Scientist: The target is a Toprim domain-containing protein, possibly just one domain of it: MRRNLLITETTMKGKGSQKQARLERLKNEIVDYVATTPGASAADIVAFLSNERKMRNHGLTTRKVGLFIPRYLSEMINFRLDSSTGKRIYHLAS

The starting binder is a nanobody, numbered sequentially rather than by an antibody scheme: EVQLVESGGGLVQPGGSLRLSCAASDYPVSLLNVGWYRQAPGKGREFVAAISSPGSIYYADSVKGRFTISRDNSKNTVYLQMNSLRAEDTAVYYCAAVRKGYPLRLYWGQGTQVTVSS

Here is the predicted structure of the unmutated complex.
Amino acid sequence: MRRNLLITETTMKGKGSQKQARLERLKNEIVDYVATTPGASAADIVAFLSNERKMRNHGLTTRKVGLFIPRYLSEMINFRLDSSTGKRIYHLAS
Amino acid sequence: EVQLVESGGGLVQPGGSLRLSCAASDYPVSLLNVGWYRQAPGKGREFVAAISSPGSIYYADSVKGRFTISRDNSKNTVYLQMNSLRAEDTAVYYCAAVRKGYPLRLYWGQGTQVTVSS
Repeated sequence: MRRNLLITETTMKGKGSQKQARLERLKNEIVDYVATTPGASAADIVAFLSNERKMRNHGLTTRKVGLFIPRYLSEMINFRLDSSTGKRIYHLAS
Repeated sequence: EVQLVESGGGLVQPGGSLRLSCAASDYPVSLLNVGWYRQAPGKGREFVAAISSPGSIYYADSVKGRFTISRDNSKNTVYLQMNSLRAEDTAVYYCAAVRKGYPLRLYWGQGTQVTVSS
């Protein structure tokens, strides 16, 4: 039975500060949204997270999202440029 | 290392059915968010359906009522039952999995071709 793999369900226990936990939650929320929403722009991400009360709308802007994704999520999320608007359209990296 | 293998694609007439399988190995599928995506020639990759680790299910509007995602933990497999198939469903279908937590990881299968043609 694979349940005896001794997979440490590595938790955030002892891993760091409340700031690190907030960072990891933001990563997960952005990936979840992009994973289920084709054609997602930075504005779409900001609007969704701002309407999500669990995120508290910590002052996210399109500029902040545009810097966050390549810094923290470059292995998970890529983008293409929309030919008509020049805006980044995010998708899961392949 | 999580590995995903899709199967079940093929050629089918409009109105027909297919069941796609995404078999995961080396990690319990119950701990993954698993989704199906498709890409038709000349188009971008499009979300189809997903099942989260706790079991929440999501569908693209274009497939609601026709496609059903499910999970069988004893077989470590996620299924996509596709009914009432249409020509516009023709695409390569990809399974993707996200392992949440630290580190966050994304995995893709190699894809399976679905062709709906009279």

Where does it sit?

Colleague: Against a helical stretch of the target from E24 to T36, along with P38, M76, strand residue L92 and loop residues A93 and S94. The binder's CDR3 runs across this site, with V98 on target V31. From the framework, Y37 hydrogen-bonds to the backbone of target A35 and touches L92, F47 rests on T36 and P38, and W108 covers L92 to S94, hydrogen-bonding to the A93 backbone. All structures and outcomes here are computed, not measured.

Scientist: In CDR3, K100 touches target N28 and forms a salt bridge with D32, G101 grazes E24 and N28, and L104 lies against K27 and M76. Can I make K100D, G101K and L104V without losing binding?

Colleague: No, binding is predicted to drop, and the design has no reliable placement. Putting aspartate near acidic target D32 plausibly turns attraction into repulsion, though the three mutations can't be separated.

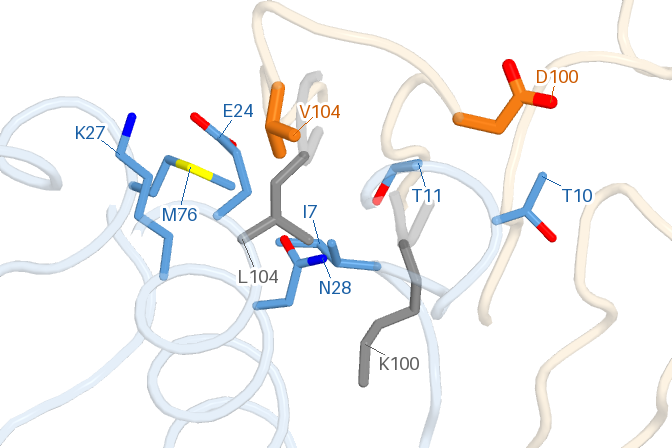
L104V and K100D near target E24, K27, N28 and M76, with old side chains gray, new ones orange and target residues blue. Dashes in these pictures mark polar contacts in a single prediction; the discussion ignores those that don't recur across predictions.

Scientist: D26 in CDR1 has no steady contact, while L106 in CDR3 rests on target M76 and L92. Does D26E with L106F improve on the starting design?

Colleague: No, predicted binding declines sharply, leaving the pose uncertain. A rigid ring may fit that hydrophobic patch less well than leucine, but D26E could contribute.

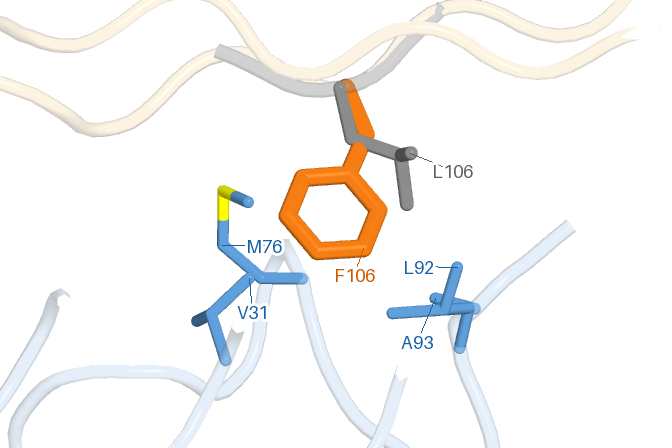
L106F, overlaid on the earlier pose, near target V31, M76, L92 and A93.

Scientist: Y102 in CDR3 leans on target E24. Is binding better after Y102F, together with L106I at the M76 and L92 patch?

Colleague: It's predicted to be worse, with no dependable pose. Isoleucine branches closer to the backbone, so the patch may care about shape as well as hydrophobicity. The lost tyrosine hydroxyl is another possible cause.

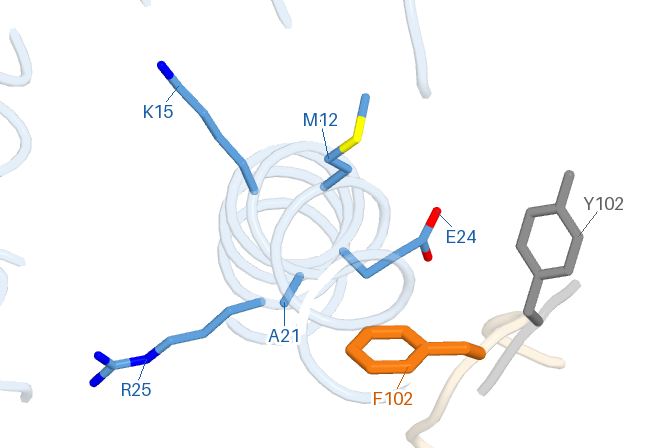
Y102F near target A21, E24 and R25.

Scientist: P28 in CDR1 makes no lasting contact. Can I safely combine P28F with K100Q, replacing the lysine paired with target D32?

Colleague: No, expect weaker binding, so the starting design remains the current lead. No clear pose emerges. Both designs lacking K100 fare worse, suggesting that its positive charge helps, although neither changes it alone.

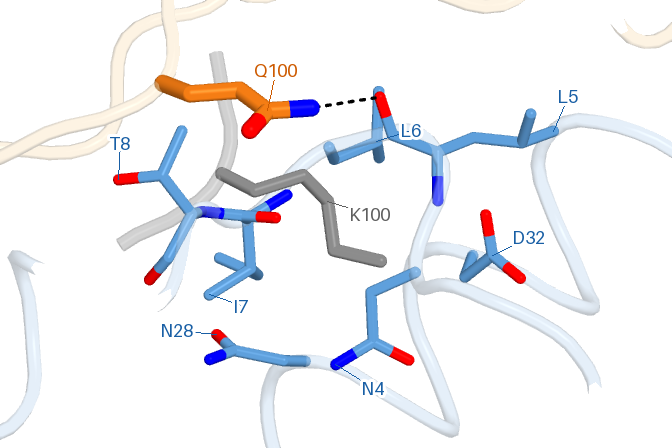
K100Q with target residues including N28 and D32.

Scientist: Also in CDR1, Y27 has no steady contact and N33 just brushes target D32. How does Y27F with N33E compare with the current lead?

Colleague: Predicted binding falls a long way. The placement is unresolved, but glutamate would bring a longer, negatively charged side chain up to target D32, which makes it the likelier culprit.

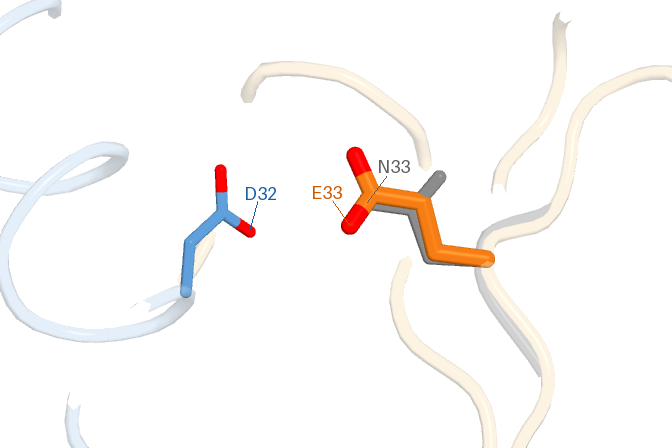
N33E, overlaid on the earlier pose, beside target D32.

Scientist: Is binding better after N33T alone, at that same light contact with target D32?

Colleague: Far better in the prediction, and this becomes the current lead. T33 hydrogen-bonds to target D32 and the pose shifts: binder A50 now meets target T36, and K100 gains a salt bridge with E29. Threonine probably offers a hydroxyl on a side chain compact enough to let the binder settle against the helix.

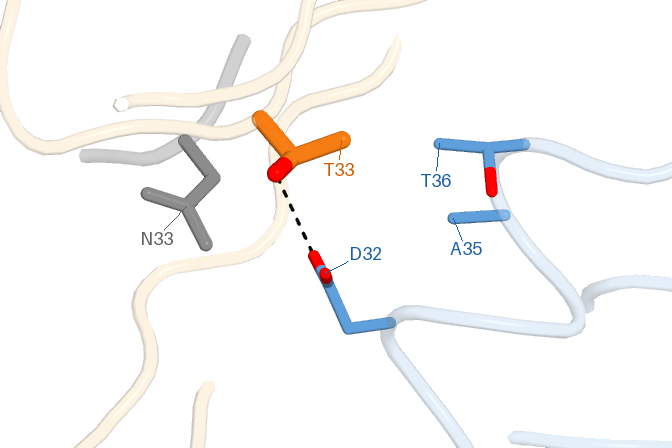
N33T beside target D32, A35 and T36.

Scientist: Neither V34 in CDR1 nor P54 in CDR2 consistently touches the target. Can I add V34T and P54D without losing binding?

Colleague: Yes, binding is expected to hold steady. Neither new side chain finds a stable partner on the target, which probably explains the lack of effect. They aren't carried forward.

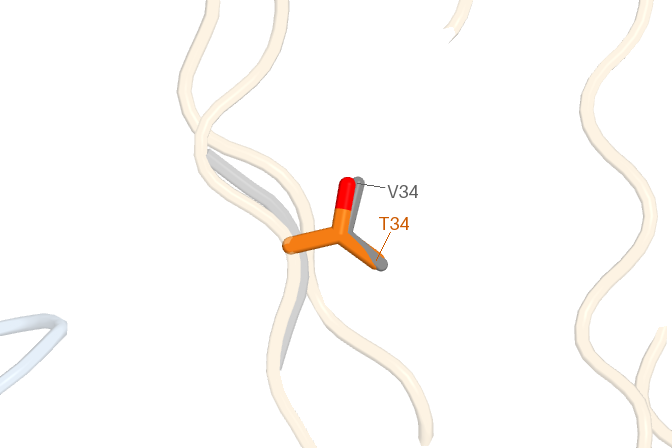
V34T, with no target residue close enough to be drawn.

Scientist: In the current lead, L104 contacts target K27, N28, V31 and M76, and its neighbor R105 grazes M76. Do L104V and R105K improve binding?

Colleague: Yes, predicted binding improves, and both join N33T in the current lead. V104 keeps the same partners and K105 still only grazes target M76, so the contacts don't explain the gain. Valine may simply fit more comfortably. Its presence here also suggests that the very first design suffers mainly from its other mutations.

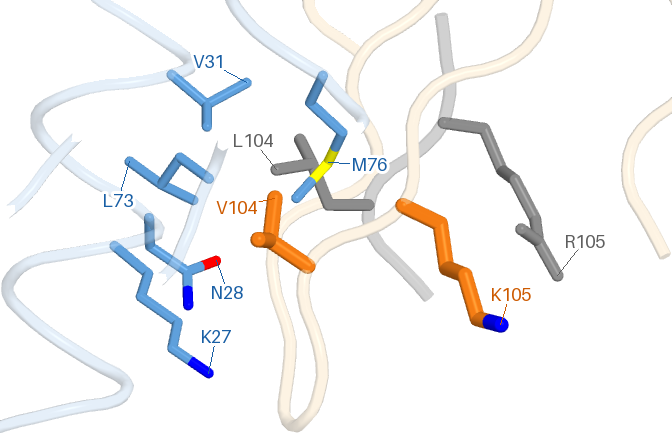
L104V and R105K near target K27, N28, V31 and M76.

Scientist: Binder T33 hydrogen-bonds to target D32. Is binding better after T33F, or not?

Colleague: It's modelled as far worse. F33 lies against target A35 and T36 but can't make that hydrogen bond. The pose shifts, and although binder Y37 gains packing on A35, A50 leaves T36, and K100 loses both its E29 salt bridge and its D32 contact. The ring seems to disrupt the seating that threonine allows.

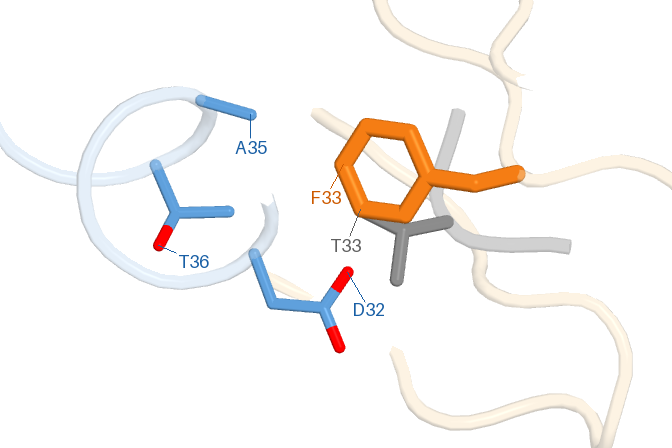
T33F beside target D32, A35 and T36.

Scientist: Can I replace that same threonine with T33H, and the tyrosine on target E24 with Y102N, without losing binding?

Colleague: No, a large loss is predicted. H33 still hydrogen-bonds to target D32 and also touches A35 and T36, while N102 stays on E24. Yet binder A50 again loses T36, and K100 loses D32. Y102N may contribute, but the resemblance to T33F suggests that a hydrogen bond can't make up for bulk at position 33.

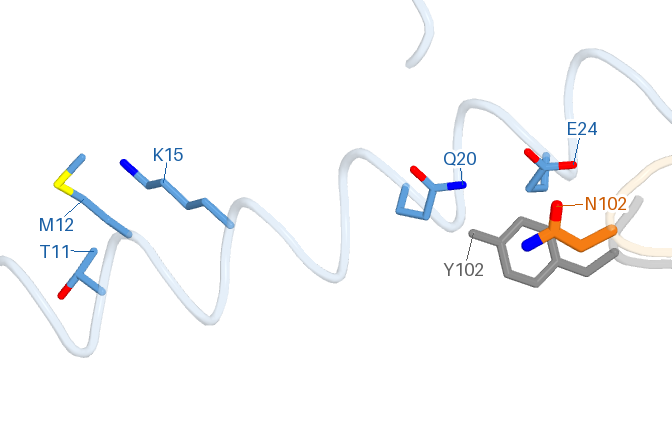
Y102N near target K15, Q20 and E24.

Scientist: Binder V104 sits among target K27, N28, V31 and M76. Does V104Y improve on the current lead?

Colleague: No, computed binding declines steeply. Y104 hydrogen-bonds to target N28 and to the backbone of E24 and N28, and still touches K27 and M76, but gives up V31. Binder V98 gains M76 and L92, and K100 switches its salt bridge from E29 to D32. Meanwhile G101 loses its backbone hydrogen bond to target N28, and W108 comes off L92. Accommodating the ring apparently costs more than the new bonds return.

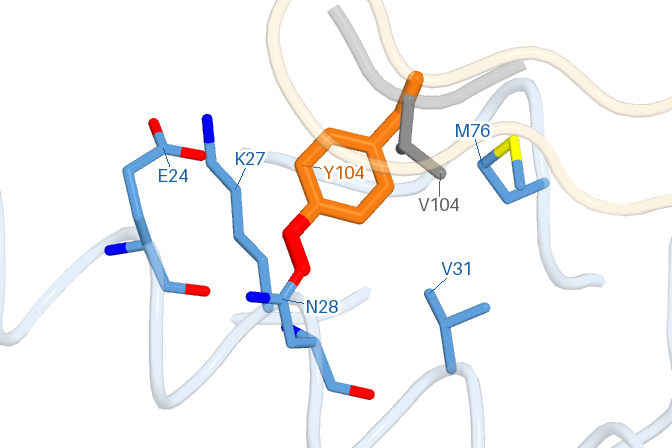
V104Y near target E24, K27, N28, V31 and M76, with the old binder overlaid on the new pose.

Scientist: In CDR3, P103 only skims target E24, as K105 does M76. Is binding better after P103K and K105Q?

Colleague: It's predicted to be about the same, so neither is kept. Both contacts stay marginal, and binder Y102 loses its packing on target E24, which suggests that this contact contributes little.

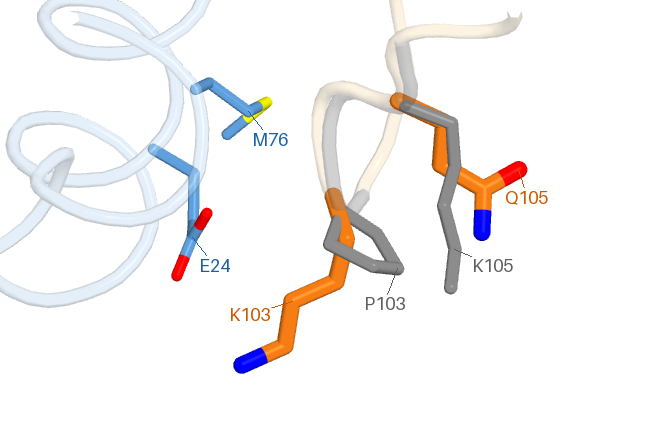
P103K and K105Q near target E24 and M76.

Scientist: Y58 in CDR2 rests on target T36, and Y102 on E24. Can I make Y58M and Y102R without a penalty?

Colleague: Yes, predicted binding is about level, and the current lead stays. M58 and R102 keep those same contacts, so neither position seems to need a ring. Despite its charge, the arginine shows no salt bridge with target E24.

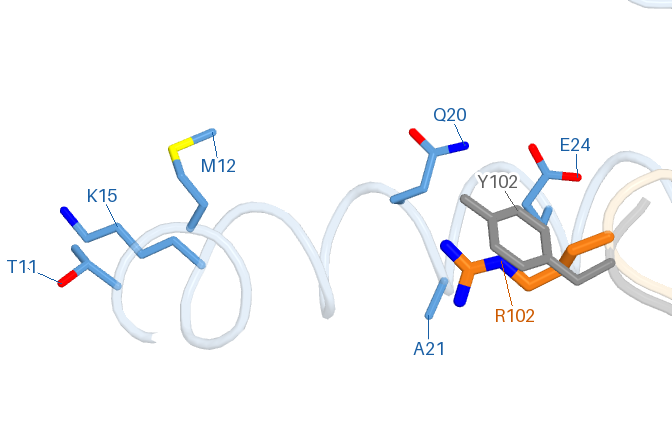
Y102R near target Q20, A21 and E24.

Scientist: S52 and P54 in CDR2 have no steady contacts. Do S52N and P54E, with Y102V at the target E24 contact, improve on the current lead?

Colleague: Yes, modelled binding improves, and all three are carried forward. N52 brushes target D32, V102 stays on E24, and E54 forms a salt bridge with target R53. Glutamate may reach where the shorter aspartate of P54D doesn't, though no single mutation can take the credit. Binder K100 also ends up near R53, a potentially unfavorable pairing of positive charges.

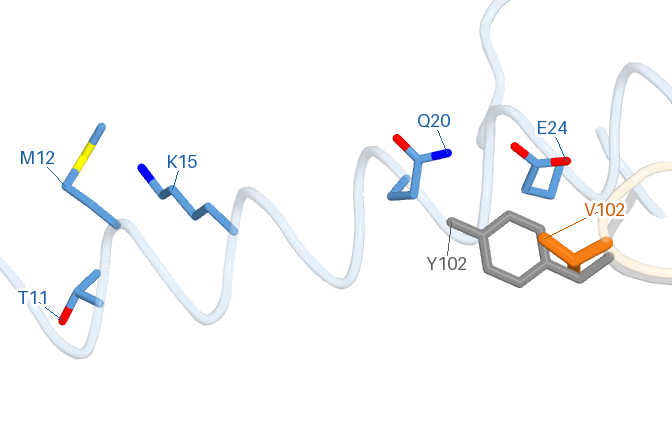
Y102V near target K15, Q20 and E24.

Scientist: So binder N52 is by target D32, E54 pairs with R53, and the G101 backbone bonds to N28. Is binding better after N52Y, E54F and G101Y?

Colleague: It's predicted to be much worse, with no trustworthy pose. Phenylalanine can't keep the salt bridge, and replacing glycine may strain the CDR3 loop. Any of the three rings could also crowd the interface.

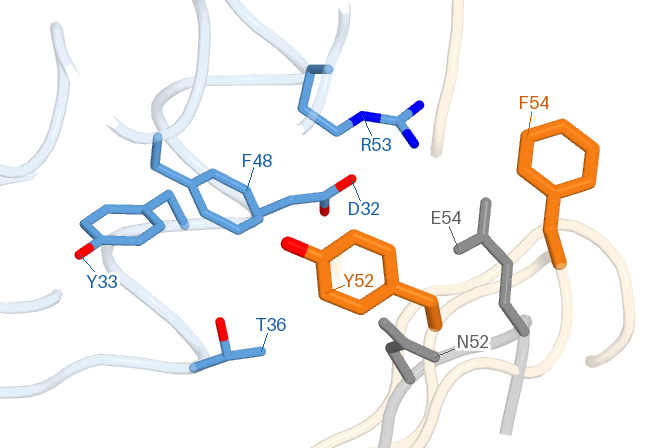
N52Y and E54F near target D32, Y33, T36, F48 and R53.

Scientist: A50 in CDR2 touches target T36, and V104 touches K27, N28, V31 and M76. Can I make A50G and V104D and keep binding?

Colleague: No, expect a severe drop. The binder has no clear placement. Glycine removes the methyl group facing target T36, and aspartate puts a charge beside hydrophobic V31 and M76, so either could be costly.

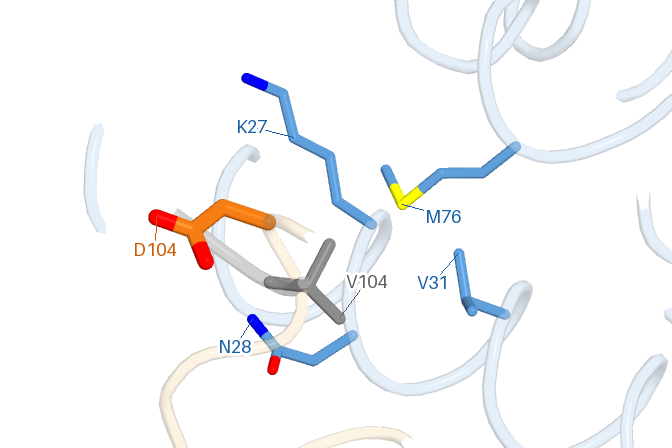
V104D, overlaid on the earlier pose, near target K27, N28, V31 and M76.

Scientist: With binder N52 grazing target D32, V102 on E24 and V104 in the patch around V31, how do the reversions N52S, V102Y and V104L compare with the current lead?

Colleague: Predicted binding is far weaker. S52 has no steady contact, while Y102 and L104 keep the same partners. Elsewhere, binder E54 loses its salt bridge with target R53, and framework R45 loses its contact with S94. Having glutamate at 54 evidently isn't enough, and one or more of the replaced residues may help position it.

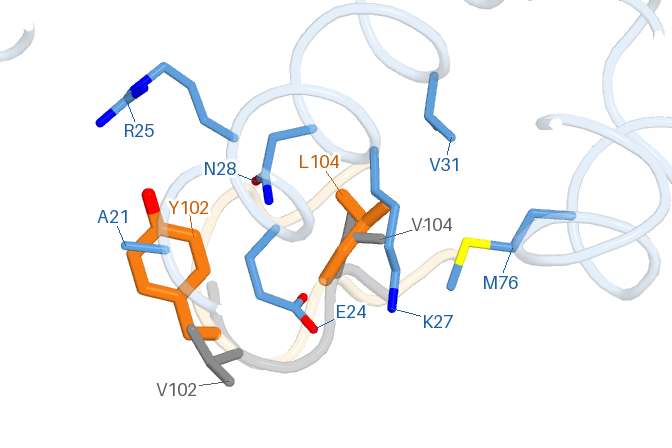
V104L and V102Y near target E24, K27, N28, V31 and M76.

Scientist: Take those same two valines, on target E24 and the V31 patch. Is binding better after V102Y and V104S?

Colleague: Far worse, by the prediction, and the pose is uncertain. Serine probably offers too little nonpolar surface to target V31 and M76. Earlier leads carry Y102, which points toward V104S without isolating it.

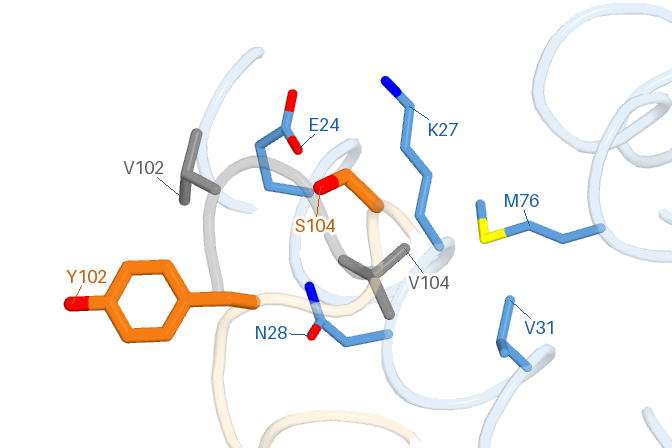
V104S and V102Y, overlaid on the earlier pose, near target E24, K27, N28, V31 and M76.

Scientist: Which design comes out best overall?

Colleague: The one carrying N33T, S52N, P54E, Y102V, L104V and R105K. It is predicted to bind far better than the start, with a confidently modelled interface. Its sequence is: EVQLVESGGGLVQPGGSLRLSCAASDYPVSLLTVGWYRQAPGKGREFVAAINSEGSIYYADSVKGRFTISRDNSKNTVYLQMNSLRAEDTAVYYCAAVRKGVPVKLYWGQGTQVTVSS

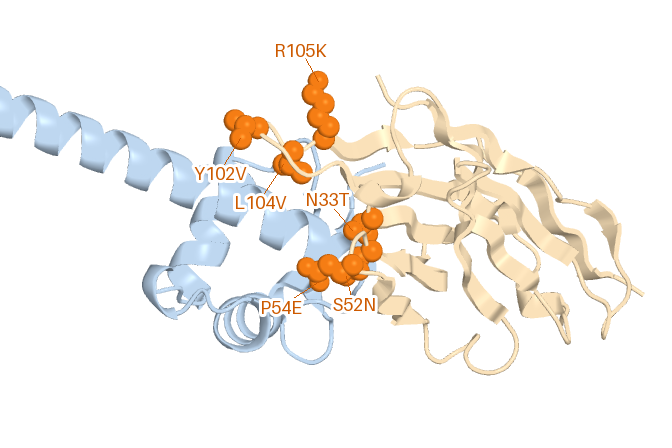
The whole final complex, with the target pale blue, the binder pale orange and side chains that differ from the start as orange spheres.

Scientist: What does this target want from a binder?

Colleague: The predictions favor a compact hydrogen-bonding side chain at binder position 33, facing target D32. Threonine there is the only improvement traced to a single mutation. At 104 they favor a small hydrophobic residue, valine, against target K27, N28, V31 and M76, and at 106 leucine against M76 and L92.

They also favor complementary charges, with binder K100 at target E29 and E54 reaching R53, though that evidence comes from combined mutations. The best design keeps little A50 against target T36 and the G101 backbone bonded to N28. Binder V98 and framework Y37, R45, F47 and W108 supply much of the remaining interface, but their alternatives are untested. Positions 58, 102, 103 and 105 look more forgiving.

The predictions argue against rings at 33 or 104 and, less directly, against acidic residues at 33 or 100, small polar or charged ones at 104, and reshaping L106. Extra contacts from a larger side chain seem a poor trade here when they displace the contacts around it.